# A nanobody against a Bacteroidales zinc D-Ala-D-Ala carboxypeptidase

The starting design is a 123-residue nanobody that sits against a largely nonpolar patch of helices and loops on its target, a zinc D-Ala-D-Ala carboxypeptidase from Bacteroidales. All structures and binding changes described here are computed predictions, not experimental observations.

Target sequence: MTPNFPLAELLRSPTAQFHSVSNLPGMDELNALMDLAVYLLQPLRNAAGCPVTVTSGYRSPQLNKIVNGAKNSQHMKGQAADCTAPCGADRLLDILQSLNIPFDQAILYRKRNFLHLSYNPSNNRRQIIIKK

Starting nanobody: QVQLVESGGGLVQAGGSLRLSCAASESISNFLFIGWFRQAPGPEREFVATIVIDIDLAYYRNSVKGRFTISRDNAKNTVYLQMNNMKPEDTAVYYCAASRGFASFKAEGYDYWGQGTQVTVSS

Here is the predicted structure of the unmutated complex.
């Protein structure tokens, strides 16, 4: 996929494994995951200078139900990833904004210290939402 | 210089089976996608099947799903296309193609191509 974001990391789900449910993308979702990795995640990782870990990437419809995800979640479209880093999610968001890296949605979860990121090449809104 | 060499083409009766091989001149783990396209008389190469090497995940054209299976042998640097229950409309020149990066499921996304092998299905 890219140097720091192999496709396997974008598909990995211990929750799917525990519940014995499939987490395999279709062709459209695979294309979207590539765009997400190439245009958003890898540039952000290069600028951060520290490892960025995807804790939740693609979610099949079954997996999304199990984790109580939103009905129209961009994770189901291969458009979203939840990320952590040693430098902190606040720092990742700061870098994202200052370097004009394209994104659709960035949701900062301060207490849990992760950043939800999405990329949609037909509609990158640059929407920022901060949650406690 | 990357080389892809197809083999296993030939003549088969409808309902029969063939297995195509694509031998790469380097380790197939150096590629992200290796797949098969086919060209009947006409201008366009048609997607048949592809495998995402690092996760061993296969994708198929709808018209071959359930009949064709793509697989690989890393030790032999070879990707296979098992074609079962073949139909006259499967008649084409079959090409192996590979990419080191992301390739769409269209020919334009693949950088390396074999010379092709003829498959003919008689009624």
């Amino acid at each position: 996929m890219t140097p720091n974001f192999p496709l396997a990391e974008l598909l990995r789900s211990p929750t799917a494994q525990f519940h014995s449910v499939s987490n395999l993308p279709g062709m459209d979702e695979l294309n979207a995951l590539m765009d997400l990795a190439v245009y958003l995640l890898q540039p952000l990782r290069n600028a951060a200078g520290c490892p960025v870990t995807v804790t939740s990437g693609y979610r099949s419809p079954q997996l999304n139900k199990i984790v109580n995800g939103a009905k129209n979640s961009q994770h189901m479209k291969g458009q979203a990833a939840d990320c952590t880093a040693p430098c902190g999610a606040d720092r990742l968001l700061d870098i994202l904004q200052s370097l004009n890296i394209p994104f659709d949605q960035a949701i900062l979860y301060r207490k849990r210290n992760f950043l939800h990121l999405s990329y949609n090449p037909s509609n990158n809104r640059r929407q920022i939402i901060i949650k406690k | 210089q990357v080389q892809l060499v197809e083999s296993g083409g030939g003549l088969v009766q409808a309902g029969g089976s063939l297995r195509l091989s694509c031998a790469a001149s380097e380790s197939i783990s150096n590629f992200l996608f290796i797949g098969w396209f086919r060209q009947a008389p006409g201008p366009e190469r048609e997607f048949v099947a592809t495998i995402v090497i690092d996760i061993d995940l296969a994708y198929y054209r709808n018209s071959v799903k359930g009949r064709f299976t793509i697989s690989r042998d890393n030790a032999k640097n070879t990707v296979y296309l098992q074609m079962n229950n073949m139909k006259p409309e499967d008649t084409a020149v079959y090409y192996c193609a590979a990419s080191r990066g992301f390739a769409s499921f269209k020919a334009e996304g693949y950088d390396y191509w074999g010379q092709g092998t003829q498959v003919t299905v008689s009624s």

Residues are numbered sequentially along each chain, not by an antibody scheme. The nanobody's CDR2 lies across the patch, with V52 against target L7, I55 against L7 and A8, and L57 against L24. Its Y59 hydrogen-bonds to the backbone of target P25 and rests on G26, M27 and L30. From CDR3, F102 touches target L30 and M34, while F105 covers M27 and L30. F33 in CDR1 also meets L30, and framework F47 meets M27.

Each trial makes one substitution in the nanobody and is compared with the current lead, the best design up to that point.

## CDR3 and the helical face

Trial 1 makes S104Y in CDR3, and the variant ranks worse. The serine only grazes target N31. With tyrosine in its place, the complex has no reliable predicted pose, so contacts cannot explain the decline. The starting design remains the current lead.

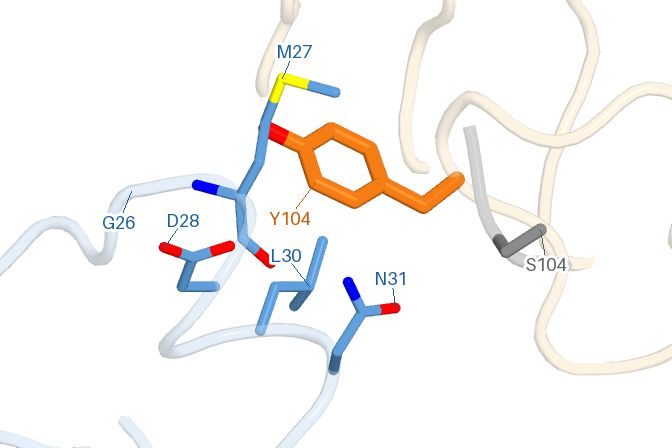
S104Y, with the variant laid onto the starting pose, shows the old side chain in gray, the new one in orange, and target G26, M27, D28, L30 and N31 in blue. Here and below, any dashes link polar atoms that lie close in one sampled model; a bond that most other predictions lack is treated as absent in the text.

Trial 2 makes Y110F, also in CDR3, and predicted affinity rises. The substitution removes a hydroxyl, but neither ring keeps a steady contact with the target. Elsewhere, binder I55 gains packing against target L11, and V52 loses its contact with L7. The benefit may be indirect, perhaps through the way CDR3 settles, though the contacts do not establish this. Y110F is carried forward.

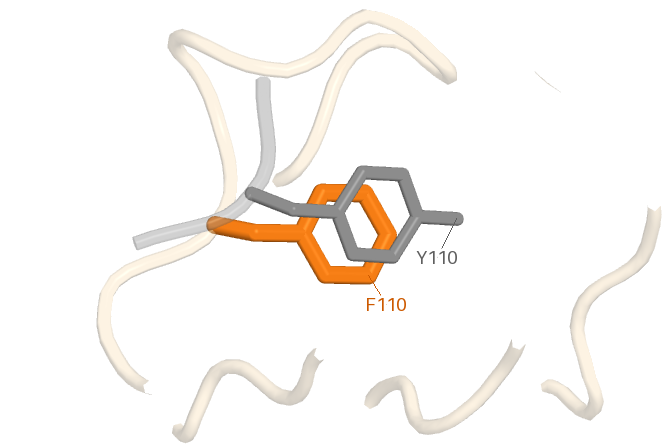
Y110F is shown with no target residue near enough to draw.

In trial 3, F102E leaves predicted affinity about the same. In the current lead, the phenylalanine lies against target M1, M34 and V38, whereas glutamate finds no lasting partner. Trading a large nonpolar ring for a charge at so little cost suggests that the ring contributes little here, despite its contacts. The substitution is not kept.

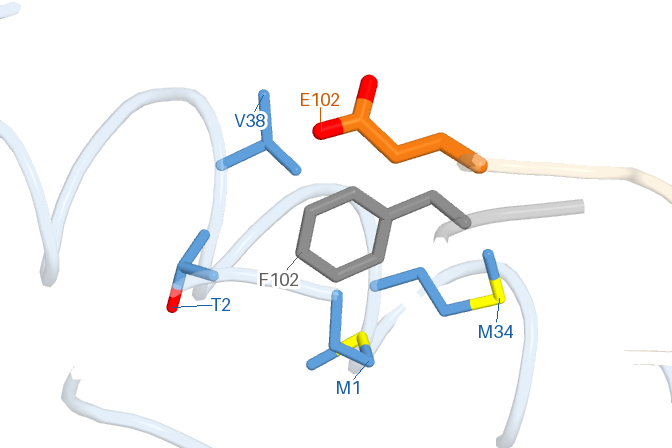
F102E is shown with target M1, T2, M34 and V38.

Trial 4 makes F102Y, which is predicted to boost binding greatly. Tyrosine keeps the packing against target M34 and V38, leaves M1, and now touches T2 and L7. It also hydrogen-bonds to T2 and to the backbone of F5, while binder D54 in CDR2 gains a hydrogen bond to the backbone of target A8.

The only chemical addition is a hydroxyl. It probably lets one side chain do two jobs, with the ring covering nonpolar helix residues and the tip fastening to the target's N-terminal loop. Phenylalanine has no polar tip, and glutamate has no ring. F102Y joins Y110F in the current lead.

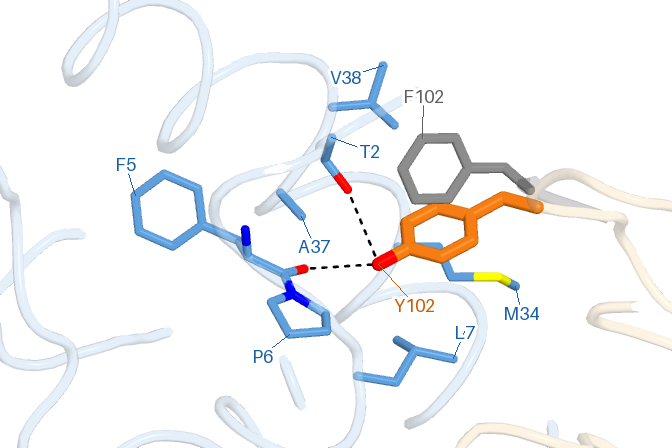
F102Y is shown with target T2, F5, P6, L7, M34, A37 and V38.

With S104L in trial 5, predicted affinity falls sharply. Leucine packs against target N31, which serine only brushes, but binder I55 loses contact with target L30. A branched hydrocarbon offers no hydrogen-bonding partner to the asparagine amide and may disturb the neighboring fit. Serine stays in the current lead.

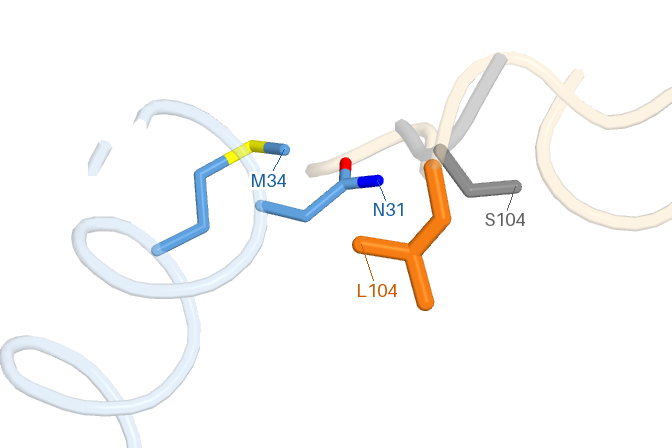
S104L is shown with target N31 and M34.

## The aromatic residues around M27, L30 and M34

Trial 6 makes Y59R in CDR2, and the design ranks far worse. Tyrosine bonds to the backbone of target P25 while lying over G26, M27 and L30. The arginine variant cannot be placed with confidence, so its contacts are unknown. Arginine can donate hydrogen bonds, but a flexible, charged chain is plausibly a poor replacement for a rigid ring on this nonpolar surface. Y59 is retained.

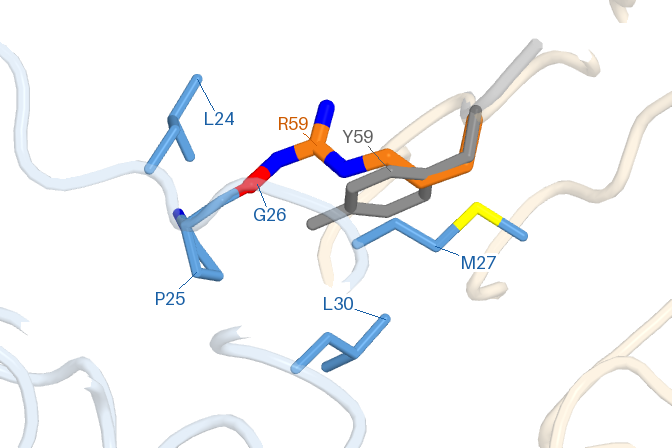
Y59R is shown with target L24, P25, G26, M27 and L30.

Trial 7 makes F105L in CDR3, which is predicted to weaken binding greatly. Phenylalanine spans target M27, L30 and N31, but leucine reaches only M27. Binder I55 also loses L30, and Y102 loses its hydrogen bond to target T2. Nonpolar character alone seems insufficient, and the ring's breadth may help seat the surrounding loops. The current lead is unchanged.

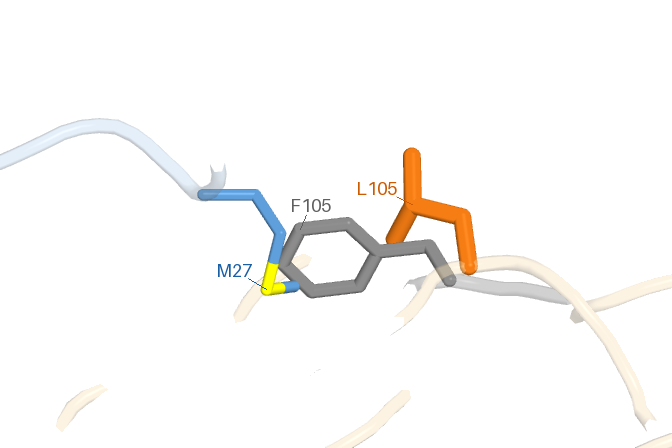
F105L, with the old binder laid onto the new pose, is shown with target M27.

Y102V, in trial 8, is predicted to bind far worse. Valine makes only glancing contact with target M34, giving up the tyrosine's hydrogen bonds and its packing on T2, L7 and V38. Although binder F33 gains contact with target L30, D54 loses its bonds to the backbone of L7 and A8, and I55 leaves L11. A short side chain apparently cannot bridge from the helix to the N-terminal loop, and CDR2 seems to loosen as a result. Tyrosine stays.

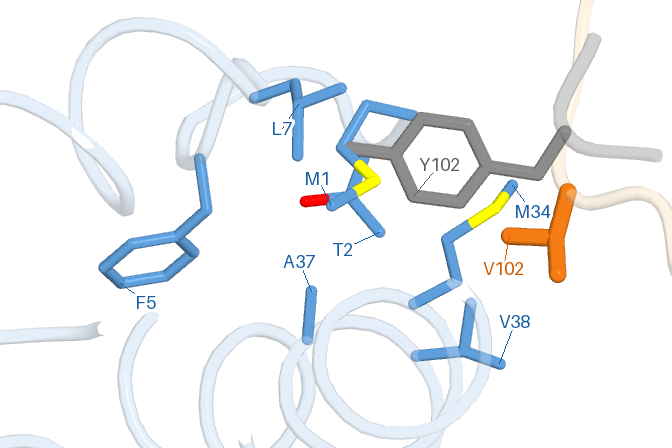
Y102V is shown with target M1, T2, F5, L7, M34, A37 and V38.

Trial 9 makes F105W, and predicted affinity drops steeply. Tryptophan preserves the packing on target M27, L30 and N31 and adds a hydrogen bond to N31. Elsewhere, however, binder D54 loses its bond to the A8 backbone, I55 loses L30, and Y102 trades its bond to target T2 for one to D35. The larger ring probably nudges the rest of the interface out of place, showing how a local gain can accompany an overall loss. F105 is retained.

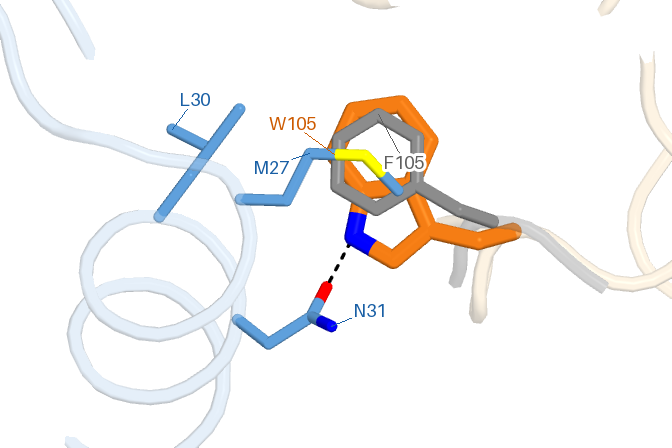
F105W is shown with target M27, L30 and N31.

In trial 10, Y59L is predicted to diminish binding greatly. Leucine keeps only the contact with target M27, losing G26, L30 and the hydrogen bond to P25. Binder F33 picks up L30 and L57 picks up P25, but D54 loses its bond to the A8 backbone, I55 leaves L30, and Y102 switches its bond from T2 to D35. Leucine has neither tyrosine's reach nor its hydroxyl, and the new contacts apparently do not compensate. It is not adopted.

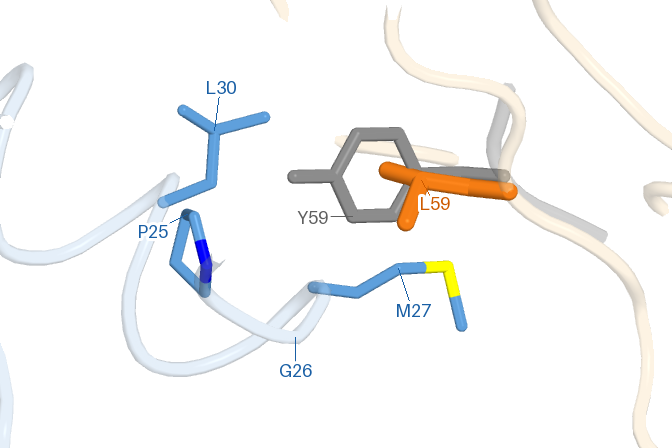
Y59L is shown with target P25, G26, M27 and L30.

Trial 11 makes F33W in CDR1, and the variant ranks worse. In the current lead, phenylalanine touches target M34, while tryptophan covers both M34 and L30. Binder L32 also gains contact with target M1. However, I55 loses L30, and Y102 loses both its packing and its bond to T2, bonding to D35 instead. The extra bulk may take up room that its neighbors use better. F33 stays.

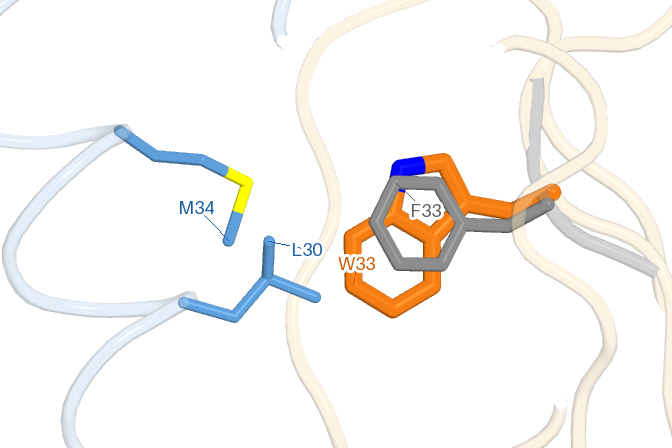
F33W is shown with target L30 and M34.

Y59W, in trial 12, is predicted to bind much worse. Tryptophan still lies over target G26, M27 and L30, but the bond to the P25 backbone disappears and the pose shifts. Binder F33 moves from M34 to L30, F47 loses M27, and D54 loses its bond to the L7 backbone, while L57 gains packing on P25 and Y102 on N31. Together with the arginine and leucine results, this suggests that position 59 needs a ring of the right size with a well-placed hydroxyl. The current lead keeps its tyrosine.

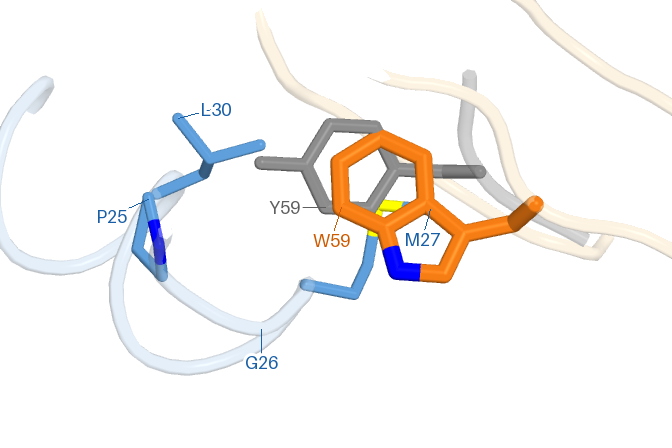
Y59W is shown with target P25, G26, M27 and L30.

Trial 13 makes Y102L, and predicted affinity falls a long way. Leucine packs against target M34 but loses the tyrosine's contacts with T2, F5, L7 and V38. Binder F33 gains L30 as I55 loses it. Like valine, leucine seems able to cover only part of the nonpolar surface, and it has nothing with which to hydrogen-bond to the loop. Y102 is retained.

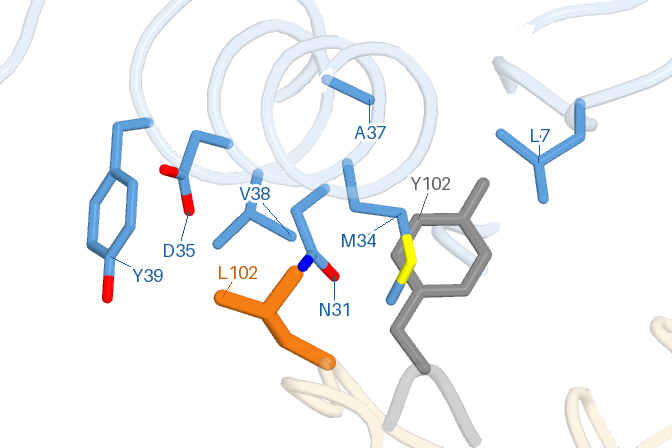
Y102L is shown with target L7, N31, M34, D35, A37, V38 and Y39.

## The surface from L24 to D35

Trial 14 makes S104Y again, now alongside Y110F and F102Y, and it is predicted to strengthen binding. Where serine just skims target N31, tyrosine packs along N31, M34 and D35 and hydrogen-bonds to D35. Its ring can cover the helix while its hydroxyl pairs with the carboxylate, which leucine could not do.

The same substitution ranked worse in trial 1, so its value depends on the background. Y102 may hold CDR3 where Y104 can reach D35, but these trials do not separate its influence from that of F110. S104Y is carried forward.

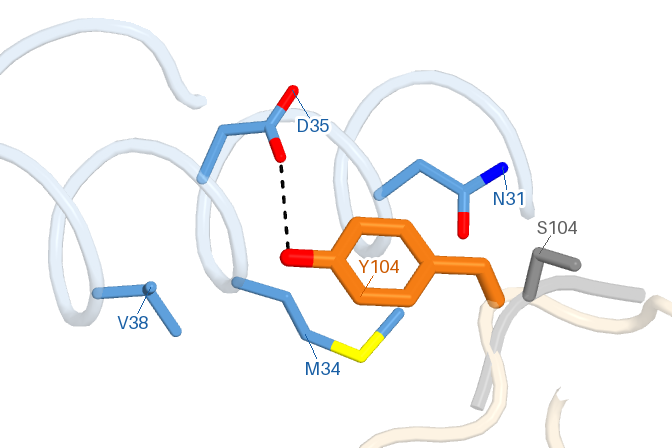
S104Y is shown with target N31, M34, D35 and V38.

In trial 15, L57I in CDR2 ranks about the same. Both isomers pack against target L24, and the only loss is the packing of binder Y102 on target T2. This loop contact appears to tolerate a change in branching when size and nonpolar character are preserved. The current lead keeps leucine.

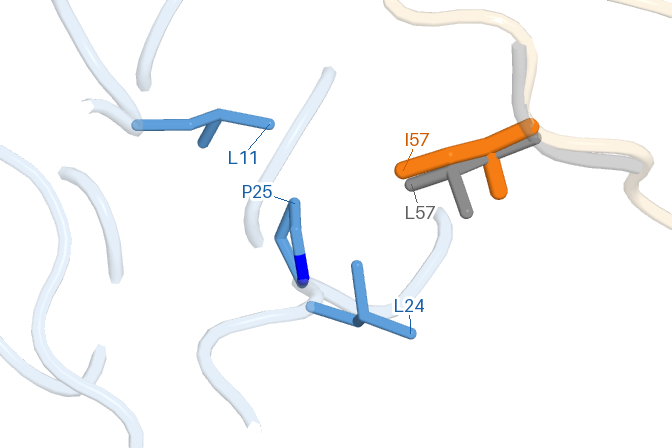
L57I is shown with target L11, L24 and P25.

Trial 16 makes F105V, which is predicted to weaken binding severely. The phenylalanine lies across target M27, L30 and N31, whereas the valine variant yields no trustworthy pose from which to read contacts. Valine is smaller even than leucine and probably leaves too much of this surface uncovered. It is not kept.

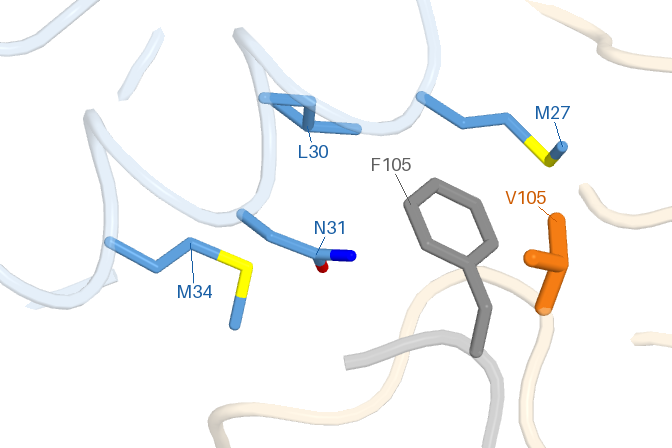
F105V is shown with target M27, L30, N31 and M34.

## What the target wants from a binder

The best design overall comes from trial 14 and carries F102Y, S104Y and Y110F. It ranks far better than the starting design, and its interface is predicted with confidence.

Final nanobody: QVQLVESGGGLVQAGGSLRLSCAASESISNFLFIGWFRQAPGPEREFVATIVIDIDLAYYRNSVKGRFTISRDNAKNTVYLQMNNMKPEDTAVYYCAASRGYAYFKAEGFDYWGQGTQVTVSS

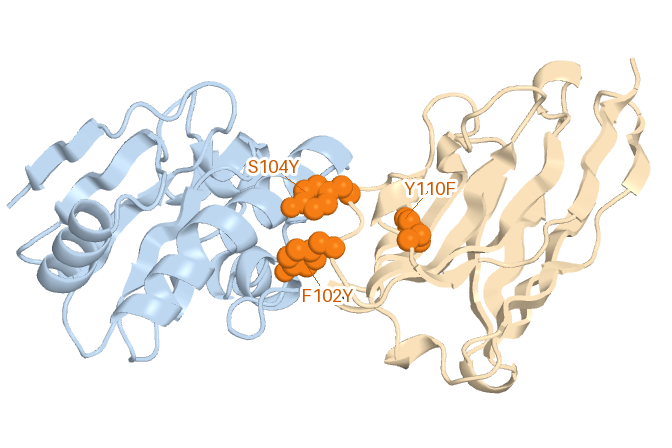
The final complex has the target in pale blue, the binder in pale orange, and the side chains that differ from the start as orange spheres.

The predictions favor a binder that covers the target's nonpolar M27, L30 and M34 with well-fitted rings and makes hydrogen bonds around their margins. Binder positions 59 and 102 both favor tyrosine, the first reaching the target's P25 backbone and the second reaching T2 and the F5 backbone. Position 105 favors phenylalanine over both smaller and larger side chains, and position 33 prefers it to tryptophan. With Y102 and F110 in place, tyrosine at 104 extends the interface to target D35. Phenylalanine is favored at 110, although it makes no steady contact.

In CDR2, position 57 accepts leucine or isoleucine against target L24. Binder D54 bonds to the backbone of target L7 and A8, and I55 packs on L7, A8, L11 and L30, although neither position was varied.

The predictions argue against aliphatic replacements at 59, 102, 104 and 105, arginine at 59, and tryptophan at 33, 59 and 105. They also disfavor new contacts that come at the expense of existing ones, particularly those of binder I55 with target L30 and binder Y102 with target T2.